Fitting a nanobody to a HicA family toxin

A protein surface that mixes charged side chains with greasy ones poses two problems at once: a binder must cover the hydrocarbon without leaving nearby polar groups short of partners. The site considered here, on a bacterial addiction module toxin of the HicA family, is of this kind, with arginine, lysine and glutamine lying among leucine, isoleucine and tryptophan.

The target sequence is: MARITPIHWRKLLKIFQAEACILVGQTGDHLELKKAGAKRRIVIPKYRDIPVFIIENNLKTAGISRKRYFELQQKV

The starting binder, a nanobody (VHH), is: QVQLQESGGGSVQAGGSLKLSCAASGRIFYVENMGWFRQAPGQDREFVATILRVGITAYADSVKGRFTISRDNAKNTGYLQMNSLKPEDTAVYYCAATVYRADDPDRPYLYWGQGTQVTVSS

Structure prediction before any mutation:
């Protein structure tokens, strides 16, 4: 069974954009995305290796399943 | 520095088809995400479709099966083929793109087009 592991912020951004999340803001150290129906914005810090707990929280916020995440991760 | 220009809008009868184009121009390193949003009078802007550079697509439920998004990476141009149009598809359609600029290639920027009107009459 695949485990979620740390990934680069650019790869995580691509995964979320493939799920209709749109870049709506940016500071020097993080990106903010919005998806229709989400209660809050999705925050992606500009880390080379994003910690797993951030990835998991972002998936929950965006309503993205683990299965869908792994499918996208292989393609982006 | 970067501009998005939509084209292909117009008026059609219900059941008809239109094809929108969105051309990105300017100081572009590459365009990662291209998509369409739409806004009818008195409503919030709503997501329609998006396509990543590698060809992964997503659609709003209301357009699945009727709309097809595509892109030509060499031309930095995206296309939205809209078939089986309904009066509820009437809106201003906006192109949006995430662009890495040639003068700042490590930072993604969001750009919007000016919009093109699509009107579907009964």
């Amino acid at each position: 069974m695949a485990r979620i592991t740390p990934i680069h912020w650019r790869k995580l951004l691509k995964i979320f954009q493939a799920e209709a999340c749109i870049l709506v803001g940016q500071t020097g150290d993080h990106l903010e995305l919005k998806k229709a129906g989400a209660k809050r914005r999705i925050v992606i810090p500009k880390y080379r290796d994003i910690p797993v707990f951030i990835i998991e929280n972002n998936l929950k916020t965006a309503g993205i399943s683990r299965k869908r995440y792994f499918e996208l991760q292989q393609k982006v | 520095q970067v501009q998005l220009q939509e084209s292909g809008g117009g008026s059609v009868q219900a059941g008809g088809s239109l094809k929108l184009s969105c051309a990105a121009s300017g100081r572009i390193f590459y365009v990662e995400n291209m998509g369409w949003f739409r806004q009818a009078p008195g409503q919030d802007r709503e997501f329609v479709a998006t396509i990543l550079r590698v060809g992964i697509t997503a659609y709003a439920d209301s357009v699945k099966g009727r709309f097809t998004i595509s892109r030509d990476n060499a031309k930095n141009t995206g296309y939205l083929q809209m078939n089986s149009l309904k009066p509820e598809d009437t809106a201003v359609y906006y192109c949006a793109a995430t662009v890495y600029r040639a003068d700042d290639p490590d930072r993604p920027y969001l750009y919007w087009g000016q919009g093109t009107q699509v009107t579907v009459s009964s």

Residues are numbered sequentially along each chain, not by an antibody scheme. All structures and effects on binding are a model's predictions, presumably reasonable but not measured. Each mutant carries one substitution and is compared with the parent, the best design up to that point.

The first substitution is Thr98 to Asn in the binder's CDR3, where the threonine hydrogen bonds to target Gln17. It would seem that this leaves predicted affinity far lower, and no reliable model of the complex emerges. Asparagine can also form hydrogen bonds, so polarity alone is probably not enough here.

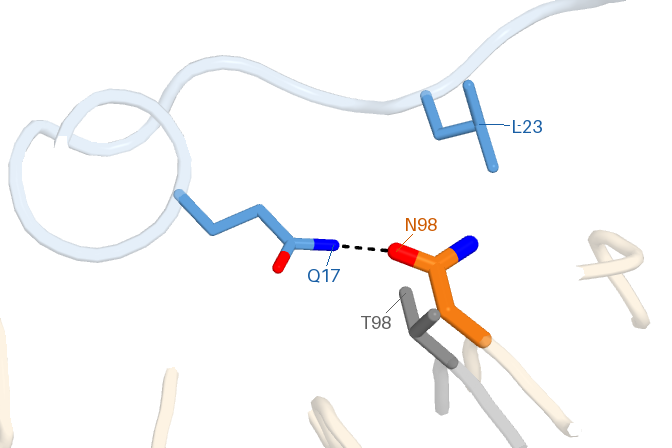
Thr98 to Asn near target Gln17 and Leu23, with the old side chain gray, the new one orange and target residues blue. The close-ups each come from a single predicted structure, whose polar contacts are dashed; the discussion ignores those that don't recur across predictions.

Binder Tyr109, also in CDR3, has no lasting contact with the target. The Tyr109 to Gln mutant is predicted to bind better and becomes the parent. The glutamine only grazes target Leu23, while binder Asp106 gains a backbone hydrogen bond to target Lys46 and binder Tyr100 stops packing against target Arg10. The benefit may therefore be indirect, arising from how the loop settles.

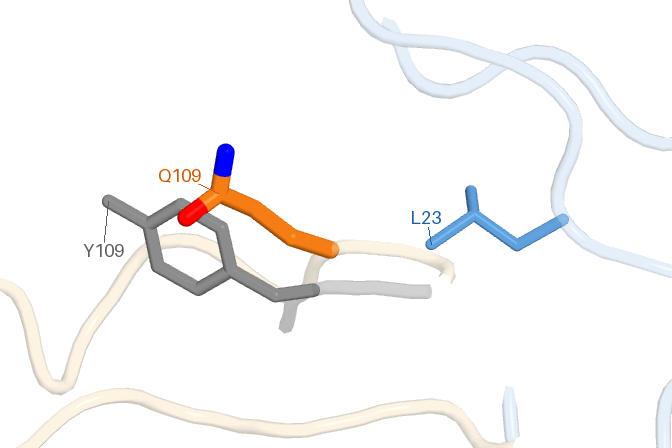
Tyr109 to Gln beside target Leu23.

Thr98 to Leu replaces the binder's hydrogen bond partner for target Gln17 with pure hydrocarbon. Taken on its own, it appears in the model to disfavor binding strongly. No dependable complex is obtained, plausibly because leucine is bulkier and has no hydroxyl.

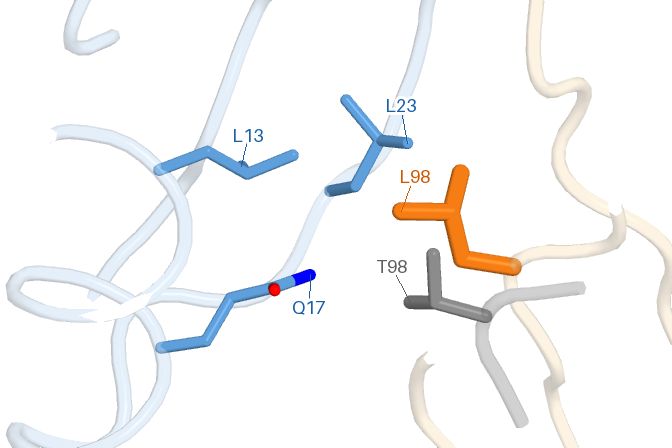
Thr98 to Leu among target Leu13, Gln17 and Leu23.

In CDR1, binder Glu32 lies against target Lys14, and Glu32 to Asp shortens it by one methylene. This seems to hurt predicted binding severely, leaving the docking uncertain. The charge is unchanged, which suggests that reach matters.

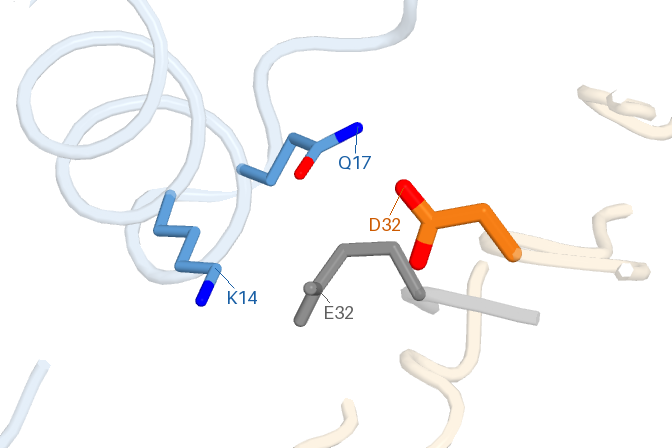
Glu32 to Asp near target Lys14 and Gln17.

Arg107 to Gly removes a CDR3 side chain that, in the current parent, only brushes target Gln26 and Lys46. Affinity is expected to fall sharply, and the model cannot place the binder with confidence. Such faint contacts do not explain the loss; glycine may make the loop too flexible.

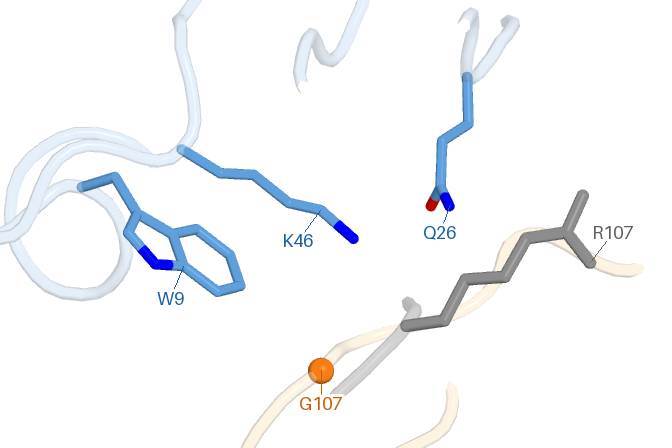
Arg107 to Gly near target Trp9, Gln26 and Lys46.

Binder Asn33, in CDR1, rests against target Gln17. The Asn33 to Tyr mutant is predicted to bind about as well as the parent, which is retained. The ring touches both Gln17 and Ile22 of the target, and binder Trp112 also reaches Ile22. Added contact does not necessarily bring a better prediction.

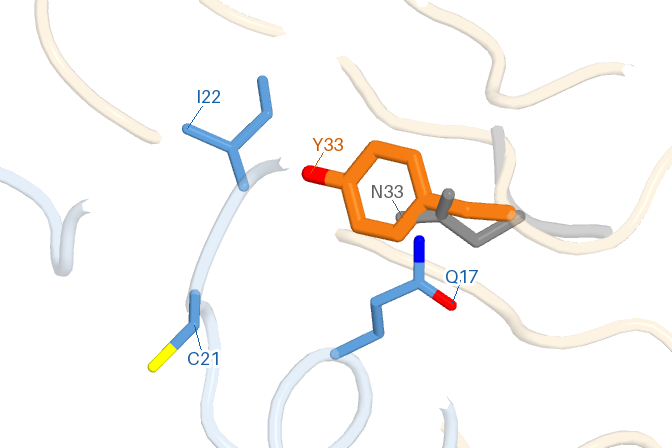
Asn33 to Tyr with target Gln17, Cys21 and Ile22.

Arg107 to Thr puts a small, branched residue where the binder's arginine skims target Gln26 and Lys46. By itself, it appears neutral for modelled binding and is not kept. Threonine makes the same faint contacts, and binder Tyr100 packs against target Arg10 again. The positive charge thus looks dispensable, and the glycine result more likely reflects backbone behavior.

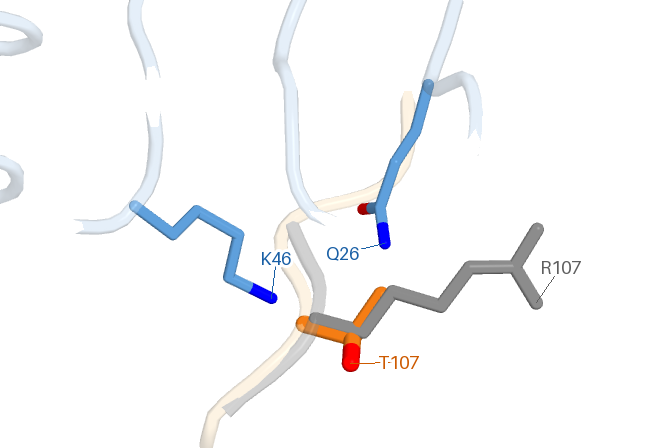
Arg107 to Thr beside target Gln26 and Lys46.

Val54 to Ile enlarges a CDR2 residue that scarcely reaches target Lys75. The change seems not to matter for predicted binding, so valine stays. Isoleucine packs against target Val76, but this chain-end residue may be too exposed to offer much.

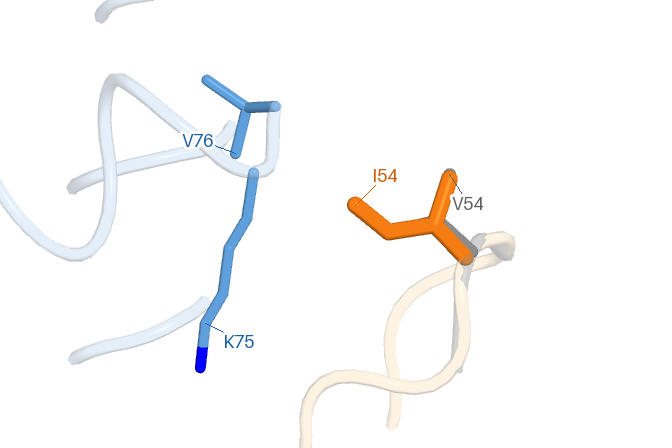
Val54 to Ile near target Lys75 and Val76.

Asn33 to Trp places a larger aromatic group at the binder's contact with target Gln17. The computed affinity comes out higher, and this mutant becomes the parent. Tryptophan packs against Gln17 and also hydrogen bonds to its backbone. Since tyrosine added packing without benefit, a well-placed indole NH probably makes the difference.

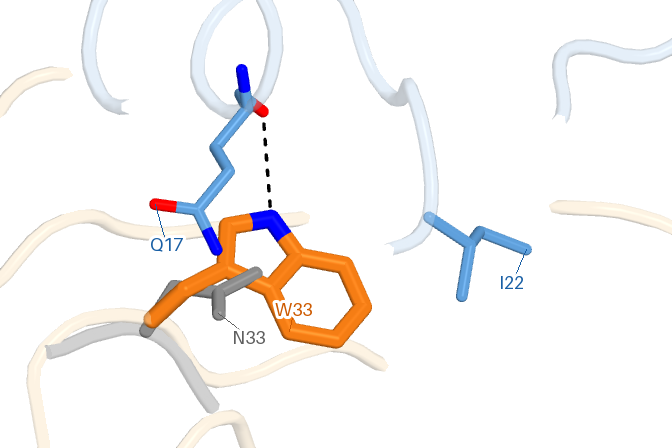
Asn33 to Trp with target Gln17 and Ile22.

Trp33 to Arg exchanges that ring, with its packing and hydrogen bond at target Gln17, for a flexible cation. The mutant is predicted to bind far worse and yields no trustworthy complex. Arginine can donate hydrogen bonds too, but its charge may be unwelcome near target Lys14.

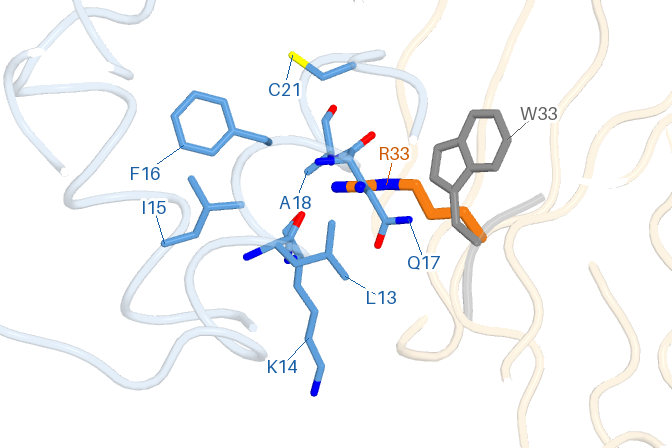
Trp33 to Arg laid onto the parent's pose, with target residues including Lys14, Gln17 and Ala18.

Gln109 to Ser trims a binder side chain that just meets target Leu23. Considered alone, it appears to leave modelled binding unchanged, and glutamine remains. Serine touches Leu23 just as lightly, suggesting that the earlier gain came more from removing tyrosine than from adding glutamine.

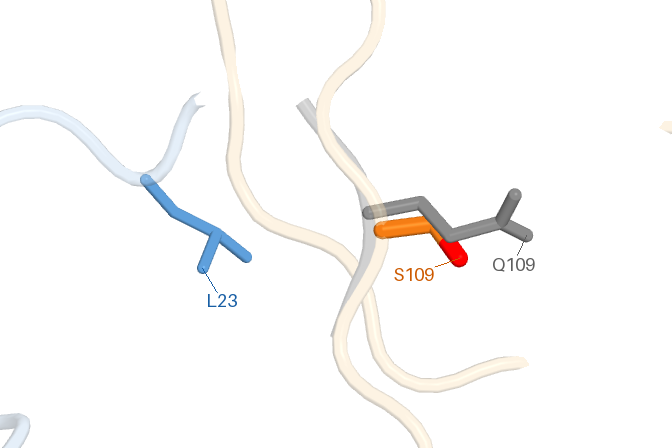
Gln109 to Ser beside target Leu23.

Tyr30 to Arg alters a CDR1 residue in marginal contact with target Arg10. It seems to make little difference to expected binding and is set aside. The new arginine holds no stable contact with the target, consistent with a position at the edge of the interface.

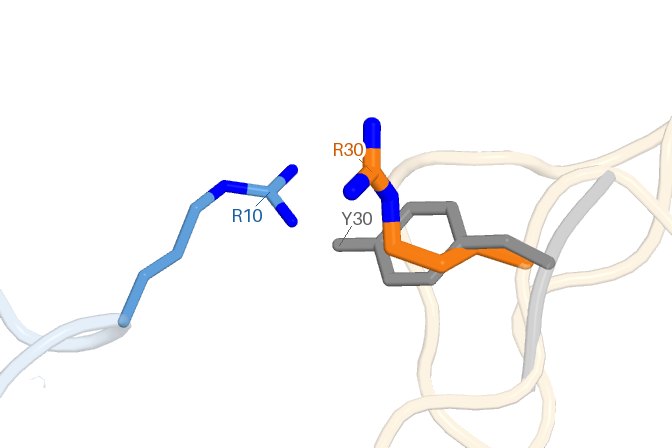
Tyr30 to Arg near target Arg10.

Binder Tyr100 now lies only lightly against target Trp9, Arg10 and Leu13. It would seem that Tyr100 to Glu leaves predicted affinity where it was, so the parent stands. Glutamate forms a salt bridge with Arg10, binder Glu32 forms one with target Lys14, and binder Thr98 packs against target Leu23. However, binder Pro108 loses its packing against target Leu13 and Leu31, and the gains and losses may cancel.

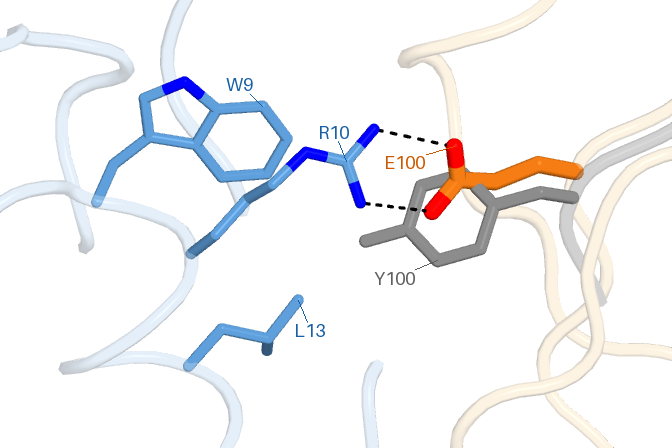
Tyr100 to Glu with target Trp9, Arg10 and Leu13.

Thr98 to Asp offers target Gln17 a carboxylate in place of the binder's hydrogen-bonded hydroxyl. This mutant is expected to bind much more weakly, and its placement is unresolved. With amide, hydrocarbon and acid all disfavored, the position probably needs threonine's compact shape together with its hydroxyl.

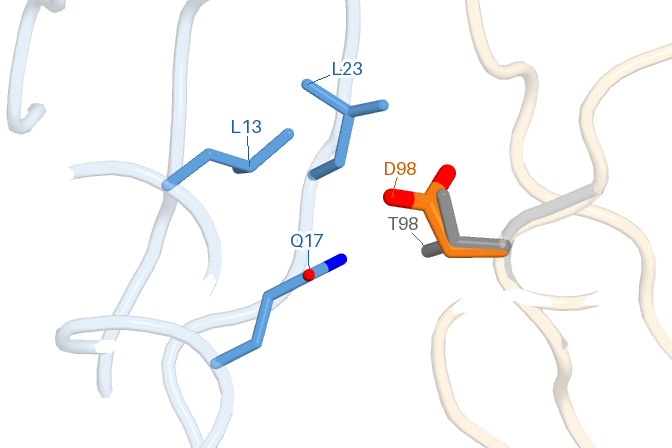
Thr98 to Asp laid onto the parent's pose, near target Leu13, Gln17 and Leu23.

Tyr100 to Thr shortens the binder residue that skirts target Trp9, Arg10 and Leu13. On its own, it appears to disfavor binding in the model. Threonine makes no sustained target contact. Binder Glu32 gains a salt bridge to target Lys14 and binder Ile56 packs against target Ala18, but Trp33 loses its hydrogen bond to the target, and Leu52 and Pro108 lose packing against target Lys14 and Leu13, respectively. Tyrosine and glutamate may both steady the interface by reaching Arg10, which threonine does not.

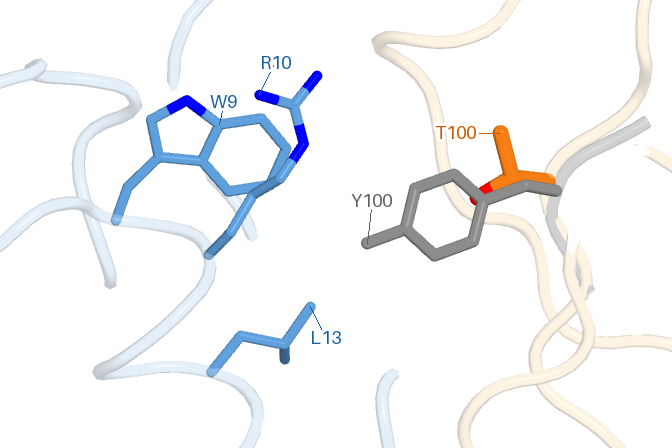
Tyr100 to Thr with target Trp9, Arg10 and Leu13.

Glu32 to Gln keeps the length of the binder side chain lying against target Lys14 but removes its charge. This seems to damage predicted binding badly, and no credible complex results. Together with the aspartate mutant, it suggests that both length and negative charge are needed, even though the parent shows only packing here.

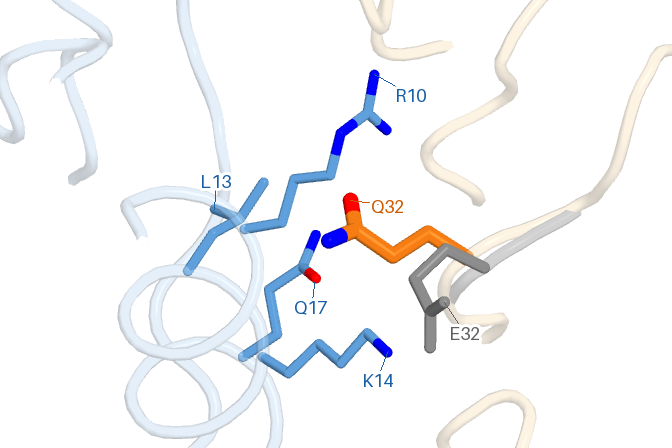
Glu32 to Gln laid onto the parent's pose, near target Arg10, Leu13, Lys14 and Gln17.

Ala58 to Lys extends a CDR2 residue that hardly reaches target Ala18. Predicted affinity rises, and the mutant becomes the parent. Lysine packs against target Glu19 and Ala20 and forms a salt bridge with Glu19. It likely helps by engaging an acidic residue beyond alanine's reach.

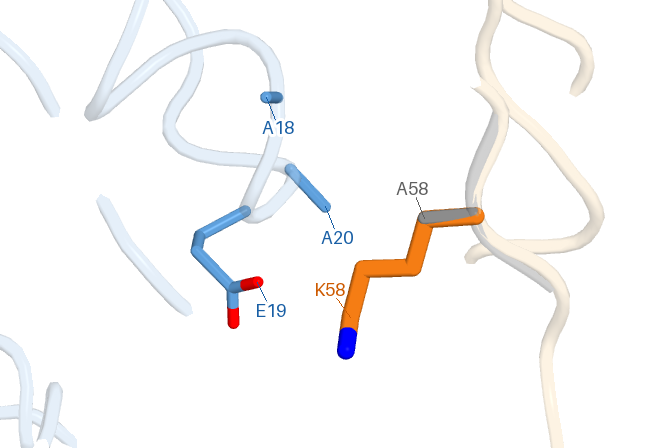
Ala58 to Lys with target Ala18, Glu19 and Ala20.

Binder Leu110, in CDR3, packs against target Ile22 and Leu23. The Leu110 to Ile mutant is predicted to bind about equally well, and leucine is kept. Isoleucine loses Ile22 but retains Leu23, so this spot apparently tolerates some variation in hydrophobic shape.

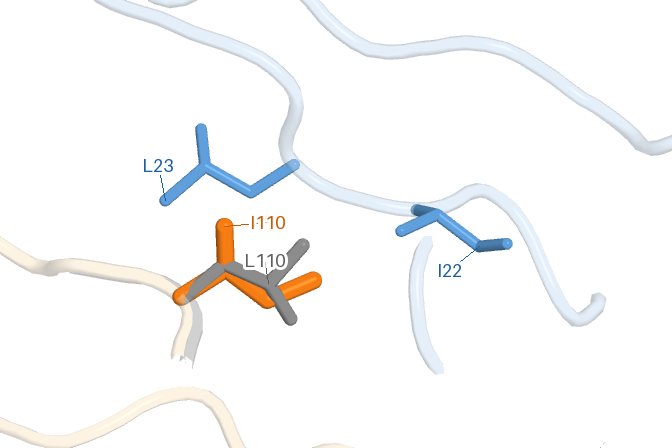
Leu110 to Ile against target Ile22 and Leu23.

The best design overall carries Tyr109 to Gln, Asn33 to Trp and Ala58 to Lys. Its interface is modelled with confidence, and it is predicted to bind far better than the starting nanobody.

Its sequence is: QVQLQESGGGSVQAGGSLKLSCAASGRIFYVEWMGWFRQAPGQDREFVATILRVGITKYADSVKGRFTISRDNAKNTGYLQMNSLKPEDTAVYYCAATVYRADDPDRPQLYWGQGTQVTVSS

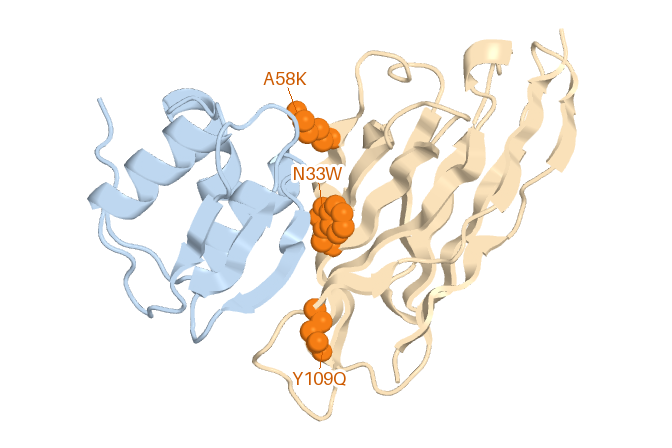
The whole final complex, with the target pale blue, the binder pale orange and side chains that differ from the start as orange spheres.

For this target, the predictions favor a close chemical match along the helix bearing Lys14 and Gln17. On the binder, that means glutamate at position 32 against the lysine, threonine at 98 hydrogen bonded to the glutamine, and tryptophan at 33 engaging the glutamine's backbone. They also favor lysine at 58 opposite target Glu19, a side chain at 100 long enough to reach target Arg10, and a smaller polar residue than tyrosine at 109.

Around these, binder Pro108 and Leu110 cover the target's hydrophobic patch at Leu23, Phe37 and Phe47 meet target Ile22 and Ala20, Leu52 lies along the helix, and Asp106 pairs with target Arg10. Of this group only Leu110 is varied, so the importance of the others is inferred from their contacts. Binder positions 30 and 54 tolerate the substitutions tried. The predictions argue against even conservative replacements at 32 and 98, and against arginine at 33, threonine at 100 and glycine at 107.